Engineer: The target is bacterial ribosome-binding factor A: MSFRIQKVNSLIKEQIAEILTRELNLKSGVFLTIVKVDTTKDLRYTRIFISVFPEGDRKYVLTALKNEKINIQKILHNKLHLKIMPKVIFKLDTTEAEADKIEKILRKIKKEDK

The starting nanobody, numbered sequentially like the target, is: EVQLAESGGGLVEPGGSLRLSCAASGRPISTFAMGWGRQAPGKQRELVATILINGRTAYVDSVKGRFTISRDNAKNTVYLQMNSLKPEDTAVYYCNAAKQYKNFFFIDSWGQGTQVTVSS

In silico complex, binder last:
């Protein structure tokens, strides 16, 4: 991992904590853990891996993050003053089998809606 | 920076119990949410239990009712009591420390892991 990518990951990890705390209001009893931050080599994307408790509230949290993504991205850009600001992507930090299961269910729902 | 060292893993029969310990050094655990993750062979690490600074706990559904996380701030130690163990609980178990802000947790560090094997 290059020094520049390591620096970007560290800056985003540090700032995302403050941004989420201020900008995202989760209902009582729902918890969001930022497990790791990983920026692509071309600096185009930063993947933020998350874990949600309880597991039944994963969709709720992902929807909340989606609804605030543009705002989070804007605040992050303004705070970091990077010439090239990676796009932030929130991903569940789950097992491969569980991720595949969720993806298959989502494909089935989209197919049925047609 | 907090350093974490797990212990208490081993081989146990299905239905058995184990108690994992996580000794912390460098920083008091009283300022962290503490947790346990596990990694089975060929799988990604998953968080299974968390204990907040205020003592509230959270568990994934697969271990709820069987696993109990606890903390002893005076001993700077976190525990995971694992009861009614199943073969699917076989994994390396890792302790973690996370900075907590309201409902948000940011993992600061992981331990080295301790092997738990559930087999007849």
């Amino acid at each position: 991992m290059s020094f520049r990518i390591q620096k970007v990951n560290s800056l985003i990890k540090e700032q995302i904590a403050e941004i989420l705390t201020r900008e995202l209001n989760l209902k009582s009893g729902v918890f969001l853990t930022i497990v790791k931050v990983d920026t692509t080599k071309d600096l185009r994307y930063t993947r933020i891996f998350i874990s949600v408790f309880p597991e039944g509230d994963r969709k709720y949290v992902l929807t909340a993050l989606k609804n605030e993504k543009i705002n989070i991205q804007k605040i992050l850009h303004n705070k970091l003053h990077l010439k090239i600001m990676p796009k932030v992507i929130f991903k569940l930090d789950t097992t491969e089998a569980e991720a595949d299961k969720i993806e298959k269910i989502l494909r089935k729902i989209k197919k049925e809606d047609k | 920076e907090v350093q974490l060292a797990e212990s208490g893993g081993g081989l146990v029969e299905p239905g058995g119990s184990l108690r994992l310990s996580c000794a912390a050094s460098g920083r008091p655990i009283s300022t962290f949410a503490m947790g346990w993750g596990r990694q089975a062979p060929g799988k990604q690490r998953e968080l299974v239990a968390t204990i907040l600074i205020n003592g509230r706990t959270a568990y994934v559904d697969s271990v709820k009712g069987r696993f109990t996380i606890s903390r002893d701030n005076a001993k700077n130690t976190v525990y995971l009591q694992m009861n009614s163990l199943k073969p699917e609980d076989t994994a390396v178990y890792y302790c973690n420390a996370a900075k907590q802000y309201k409902n948000f947790f940011f993992i600061d560090s992981w331990g080295q892991g301790t092997q738990v094997t559930v087999s007849s």

Analyst: All structures and binding effects here are computed, so they are presumably reasonable guesses rather than measurements.

Engineer: The first trial changes the binder's K to L at position 102, in CDR3. What happens?

Analyst: It is predicted to bind much more weakly, so the starting design remains the reference. The lysine only grazes target T21, and the leucine finds no steady partner. Binder I107 also loses its backbone hydrogen bond to target K13, though these changes hardly explain so large a loss.

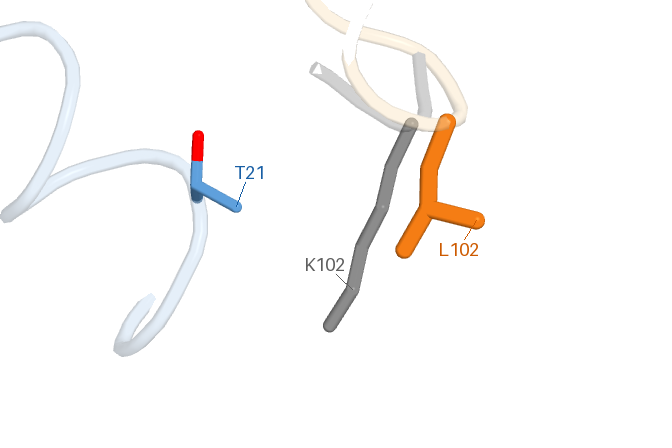
K to L at position 102 near target T21, with the old side chain gray, the new one orange and target residues blue. In every panel, a dashed line is a polar contact in that particular model; only those that persist from model to model count as bonds in the text.

Engineer: What about A to W at position 58, in CDR2?

Analyst: Predicted binding is about the same, and the reference stays. Tryptophan rests against target F53 as alanine does, gaining no new partner. Hydrogen bonds from the backbones of binder D61 and I107 to target E55 and K13, respectively, drop out.

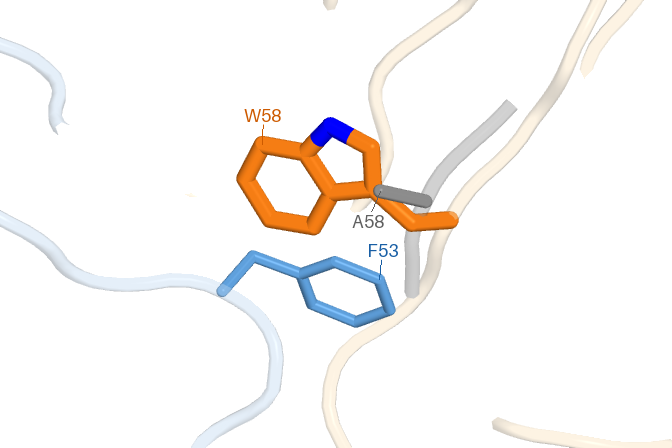
A to W at position 58, with target F53.

Engineer: And N to R at position 103, in CDR3?

Analyst: That is predicted to weaken binding and is not kept. Asparagine lies against target L26 and hydrogen-bonds to the backbone of K27 and V30. Arginine keeps the main-chain pairing with target L32, but bonds to the L26 backbone and leans on V30 and F31, while binder F106 gains target K13. The long, charged side chain may fit this loop less well.

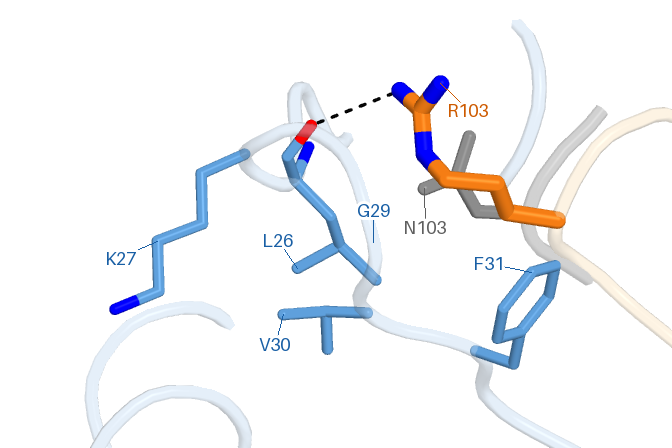
N to R at position 103, with target L26, K27, V30 and F31.

Engineer: How do F to V at position 104 and I to L at position 107 fare together in CDR3?

Analyst: They give a large predicted loss and are dropped. The binder adopts a different pose. Its F104 sits among target L20, T21, L24, L26 and L32, whereas valine meets A17, T21 and L32. Position 107 keeps its backbone pairing with target I34, but trades target K13, T33 and V35 for target E98 and I102. Neither replacement can be blamed alone.

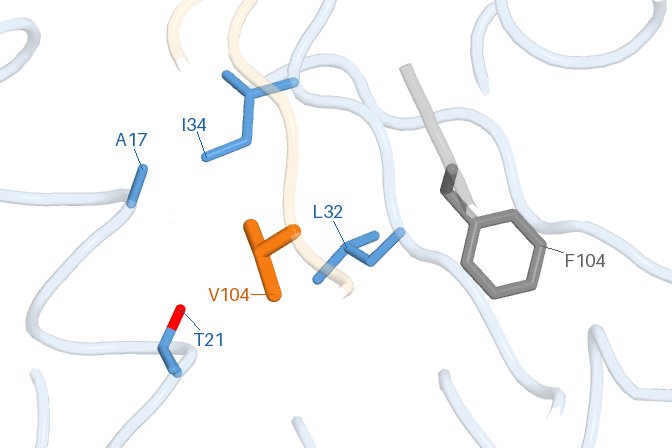
F to V at position 104, with the old binder laid onto the new pose beside target A17, T21, L32 and I34.

Engineer: What does N to Y at position 103 do?

Analyst: It makes a far poorer predicted binder, so asparagine stays. No reliable placement emerges to compare with asparagine's contacts along the target loop. Together with the arginine result, this suggests limited room for a large side chain.

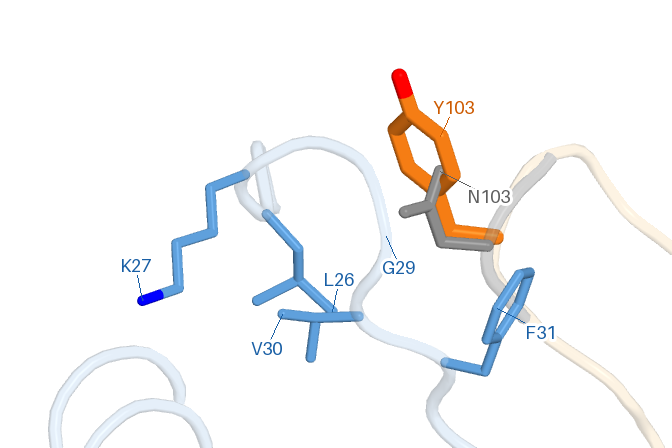
N to Y at position 103, with target L26, K27, V30 and F31.

Engineer: What about F to A at position 105, also in CDR3?

Analyst: It is predicted to bind more tightly and becomes the reference. Alanine gives up target T33 but retains F31 and the backbone hydrogen bonds with L32 and I34. Binder Q100 now reaches target F31, while binder N103 leaves target L26. Backbone pairing needs no large side chain, and removing the ring may let CDR3 settle better along the target strand.

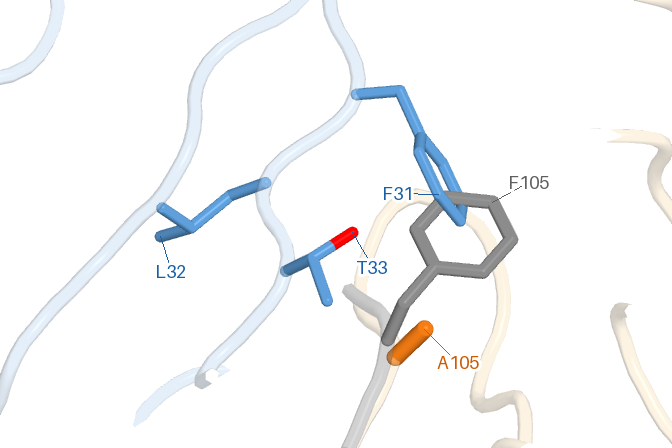
F to A at position 105, with target F31, L32 and T33.

Engineer: And next door, F to V at position 106?

Analyst: This is expected to enhance affinity, and it joins A105 in the reference. Phenylalanine contacts target K13 and I34, and valine adds A17. A compact, branched side chain may fit better between the target's helix and strand, and valine generally suits an extended backbone.

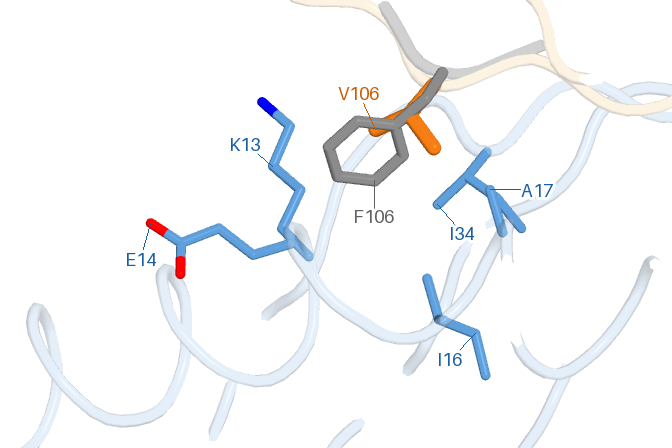
F to V at position 106, with target K13, A17 and I34.

Engineer: How does A to Y at position 58 compare with that design?

Analyst: Predicted affinity is essentially unchanged, so alanine stays. Tyrosine touches target F31 as well as F53, but the added aromatic contact brings no evident benefit.

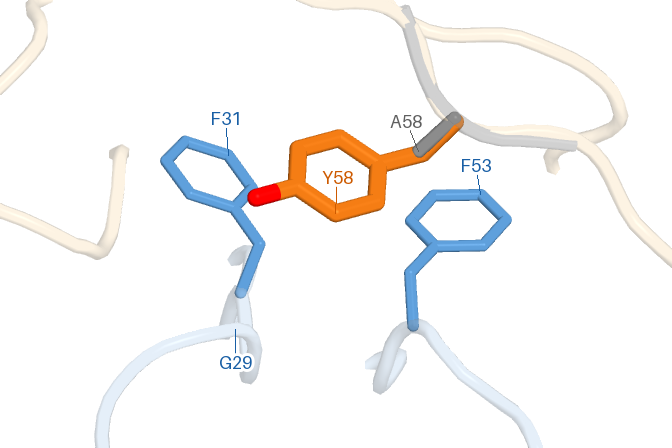
A to Y at position 58, with target G29, F31 and F53.

Engineer: What follows from N to A at position 103?

Analyst: It is predicted to bind about as well, and the reference holds. The hydrogen bond to the backbone of target V30 disappears, while main-chain pairing with L32 survives. The asparagine side chain therefore seems dispensable here, although larger replacements fare poorly in the starting design.

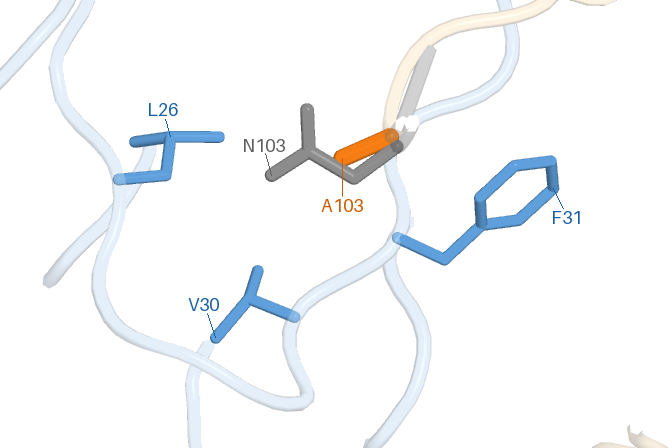
N to A at position 103, with target L26, V30 and F31.

Engineer: And A to M at position 58?

Analyst: There is no clear predicted gain or loss, and it is not kept. Flexible methionine spans target F31 and F53, where alanine meets only F53. Covering more of this surface apparently adds little.

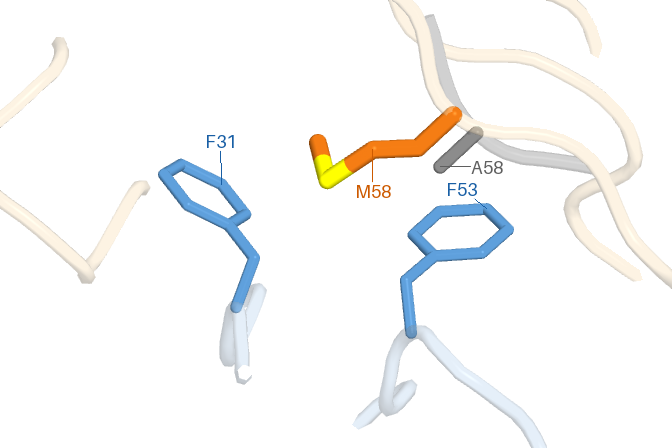
A to M at position 58, with target F31 and F53.

Engineer: What about K to Y at position 102?

Analyst: Predicted binding stays level, so lysine remains. In this reference it rests on target T21, whereas tyrosine only brushes F31. That suggests the lysine's contact contributes little.

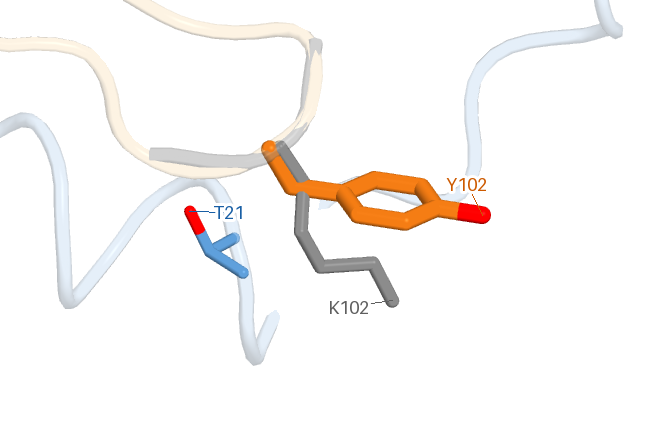
K to Y at position 102, with target T21.

Engineer: This trial combines Y to E at position 59, in CDR2, with Y to V at position 101, in CDR3. What is the result?

Analyst: It is a comparable predicted binder, and neither replacement carries forward. Position 59 skims target F53 either way. At 101, valine keeps tyrosine's contact with target A17 and adds T21, though its separate effect is unknown.

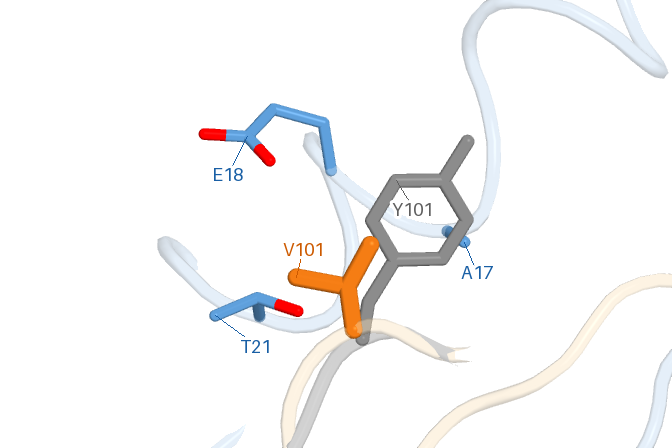
Y to V at position 101, with target A17, E18 and T21.

Engineer: How about V to G at position 106?

Analyst: That is expected to reduce affinity, so valine stays. Valine nestles against target K13, A17 and I34, while glycine scarcely reaches A17 and I34. Binder Y101 gains target T21, evidently without compensating. Glycine probably leaves a gap and loosens the backbone, so with phenylalanine also trailing valine, an intermediate size seems preferred.

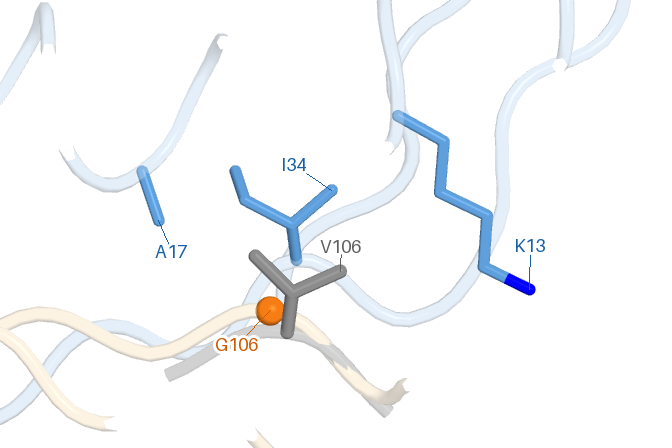
V to G at position 106, with target K13, A17 and I34.

Engineer: What does F to Y at position 104 give?

Analyst: Expected affinity is about the same, leaving the reference in place. Tyrosine keeps the ring's contacts with target L20, T21, L24, L26 and L32, and adds a hydrogen bond to the L24 backbone. That bond may merely repay the cost of taking a hydroxyl out of water.

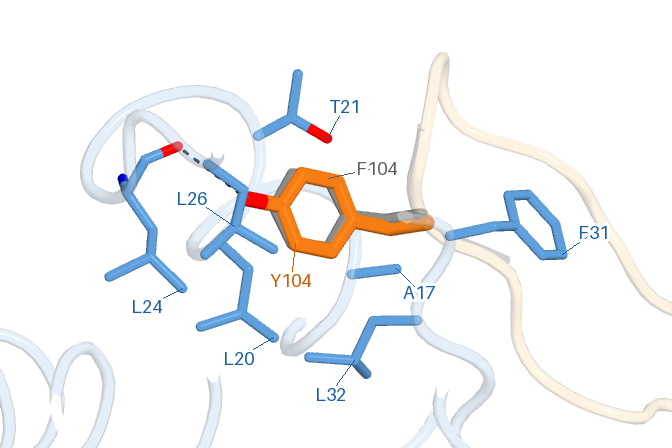
F to Y at position 104, with target L20, T21, L24, L26 and L32.

Engineer: And L to F at position 52, in CDR2?

Analyst: It is predicted to leave binding much as it is, and leucine stays. Either side chain lies against target F31, so nonpolar contact seems sufficient without an aromatic ring.

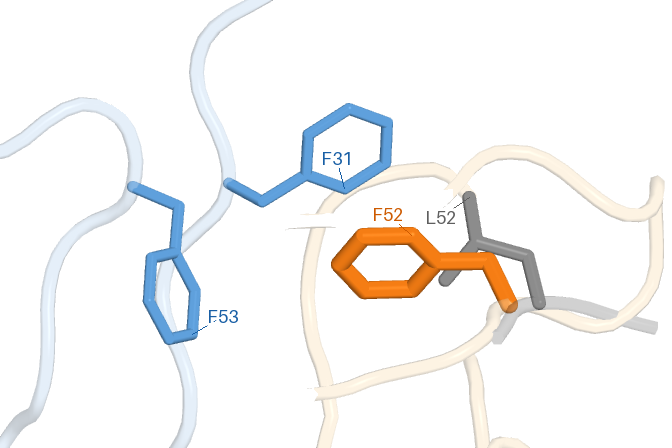
L to F at position 52, with target F31 and F53.

Engineer: What about A to S at position 58?

Analyst: The predicted effect is neutral, and alanine is retained. Serine touches target F53 just as alanine does, so the position appears to tolerate a small polar group too.

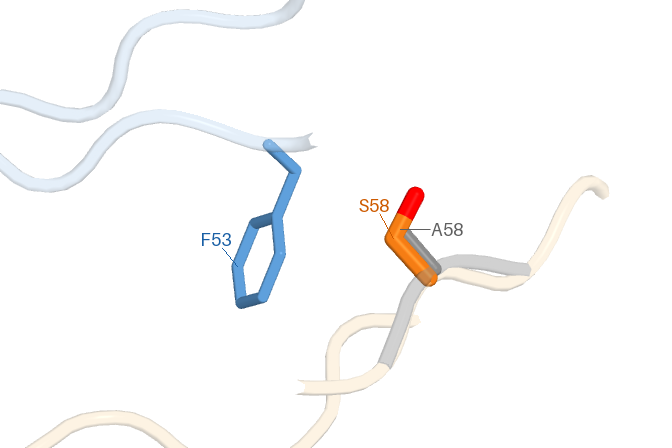
A to S at position 58, with target F53.

Engineer: How do K to G at position 102 and F to V at position 104 do together?

Analyst: They are predicted to strengthen binding, and both enter the reference. Lysine's contact with target T21 gives way to glycine's faint ones with T21 and F31. Valine keeps target L20, T21 and L32, releases L24 and L26, and gains A17. Binder Y101 also picks up target T21. Glycine's flexibility may help the loop seat valine against the helix, but neither replacement is tested alone. The same valine accompanies a large predicted loss alongside L107 in the starting design, so context probably matters.

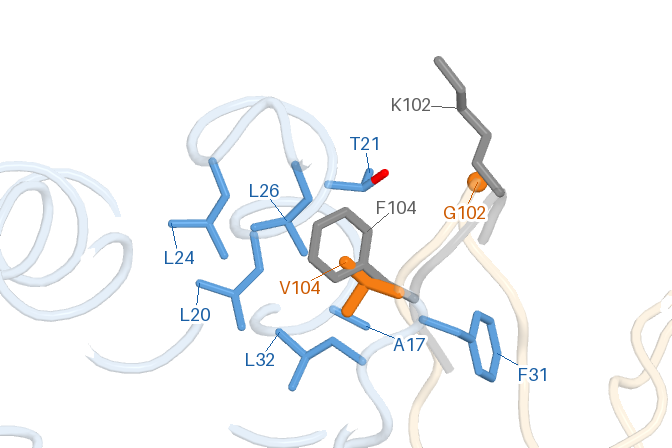
F to V at position 104 and K to G at position 102, with target A17, L20, T21, L24, L26, F31 and L32.

Engineer: And A to L at position 58 with Y to N at position 59?

Analyst: Predicted binding is similar, so neither is kept. Leucine adds target F31 to alanine's F53 contact, and position 59 still only grazes F53. Binder R56 gains contact with target G29 and a hydrogen bond to its backbone, but binder L47 loses target F53 and binder T50 loses target F31. These shifts may cancel.

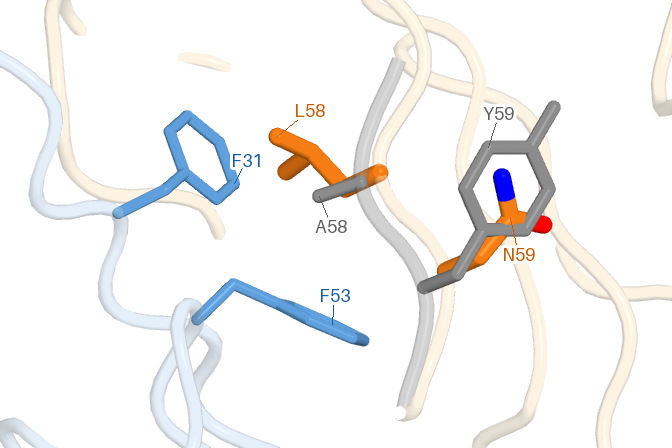
A to L at position 58 and Y to N at position 59, with target F31 and F53.

Engineer: Which design is best overall?

Analyst: The one carrying K to G at position 102, F to V at 104, F to A at 105 and F to V at 106. It has a confidently modelled interface and is predicted to bind far more tightly than the start: EVQLAESGGGLVEPGGSLRLSCAASGRPISTFAMGWGRQAPGKQRELVATILINGRTAYVDSVKGRFTISRDNAKNTVYLQMNSLKPEDTAVYYCNAAKQYGNVAVIDSWGQGTQVTVSS

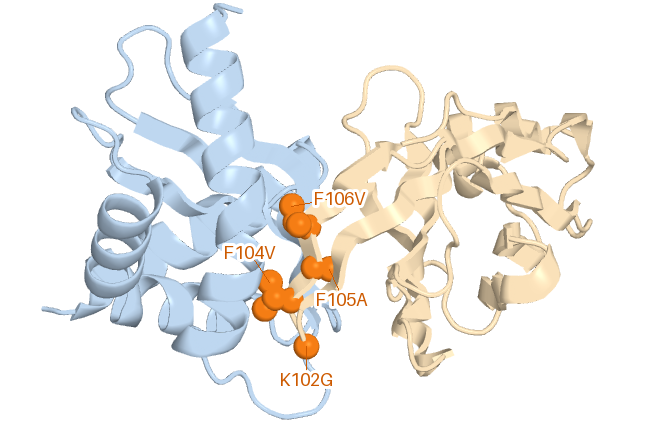
The final complex, with the target pale blue, the binder pale orange and side chains that differ from the start as orange spheres.

Engineer: What does this target want from a binder?

Analyst: The predictions favor a CDR3 that pairs its backbone with the target strand, through binder positions 103, 105 and 107 against target L32 and I34. Modest nonpolar side chains suit this stretch: alanine at 105 beside target F31, valine at 106 against target K13, A17 and I34, and the original isoleucine at 107 over target T33 and V35. Position 104 covers target L20, T21 and L32 with an aromatic ring or, better, with valine alongside glycine at 102.

Around that core, binder Y101 meets the target helix, binder T50, L52 and Q100 contact target F31, and framework L47 and V60 contact target F53. Position 58 accepts varied side chains, but extra bulk there or at 52 brings no predicted gain.

The predictions argue against large side chains at 103, phenylalanine at 105, and either phenylalanine or glycine at 106. At least in the starting design, they also disfavor leucine at 102 and the combination of valine at 104 with leucine at 107.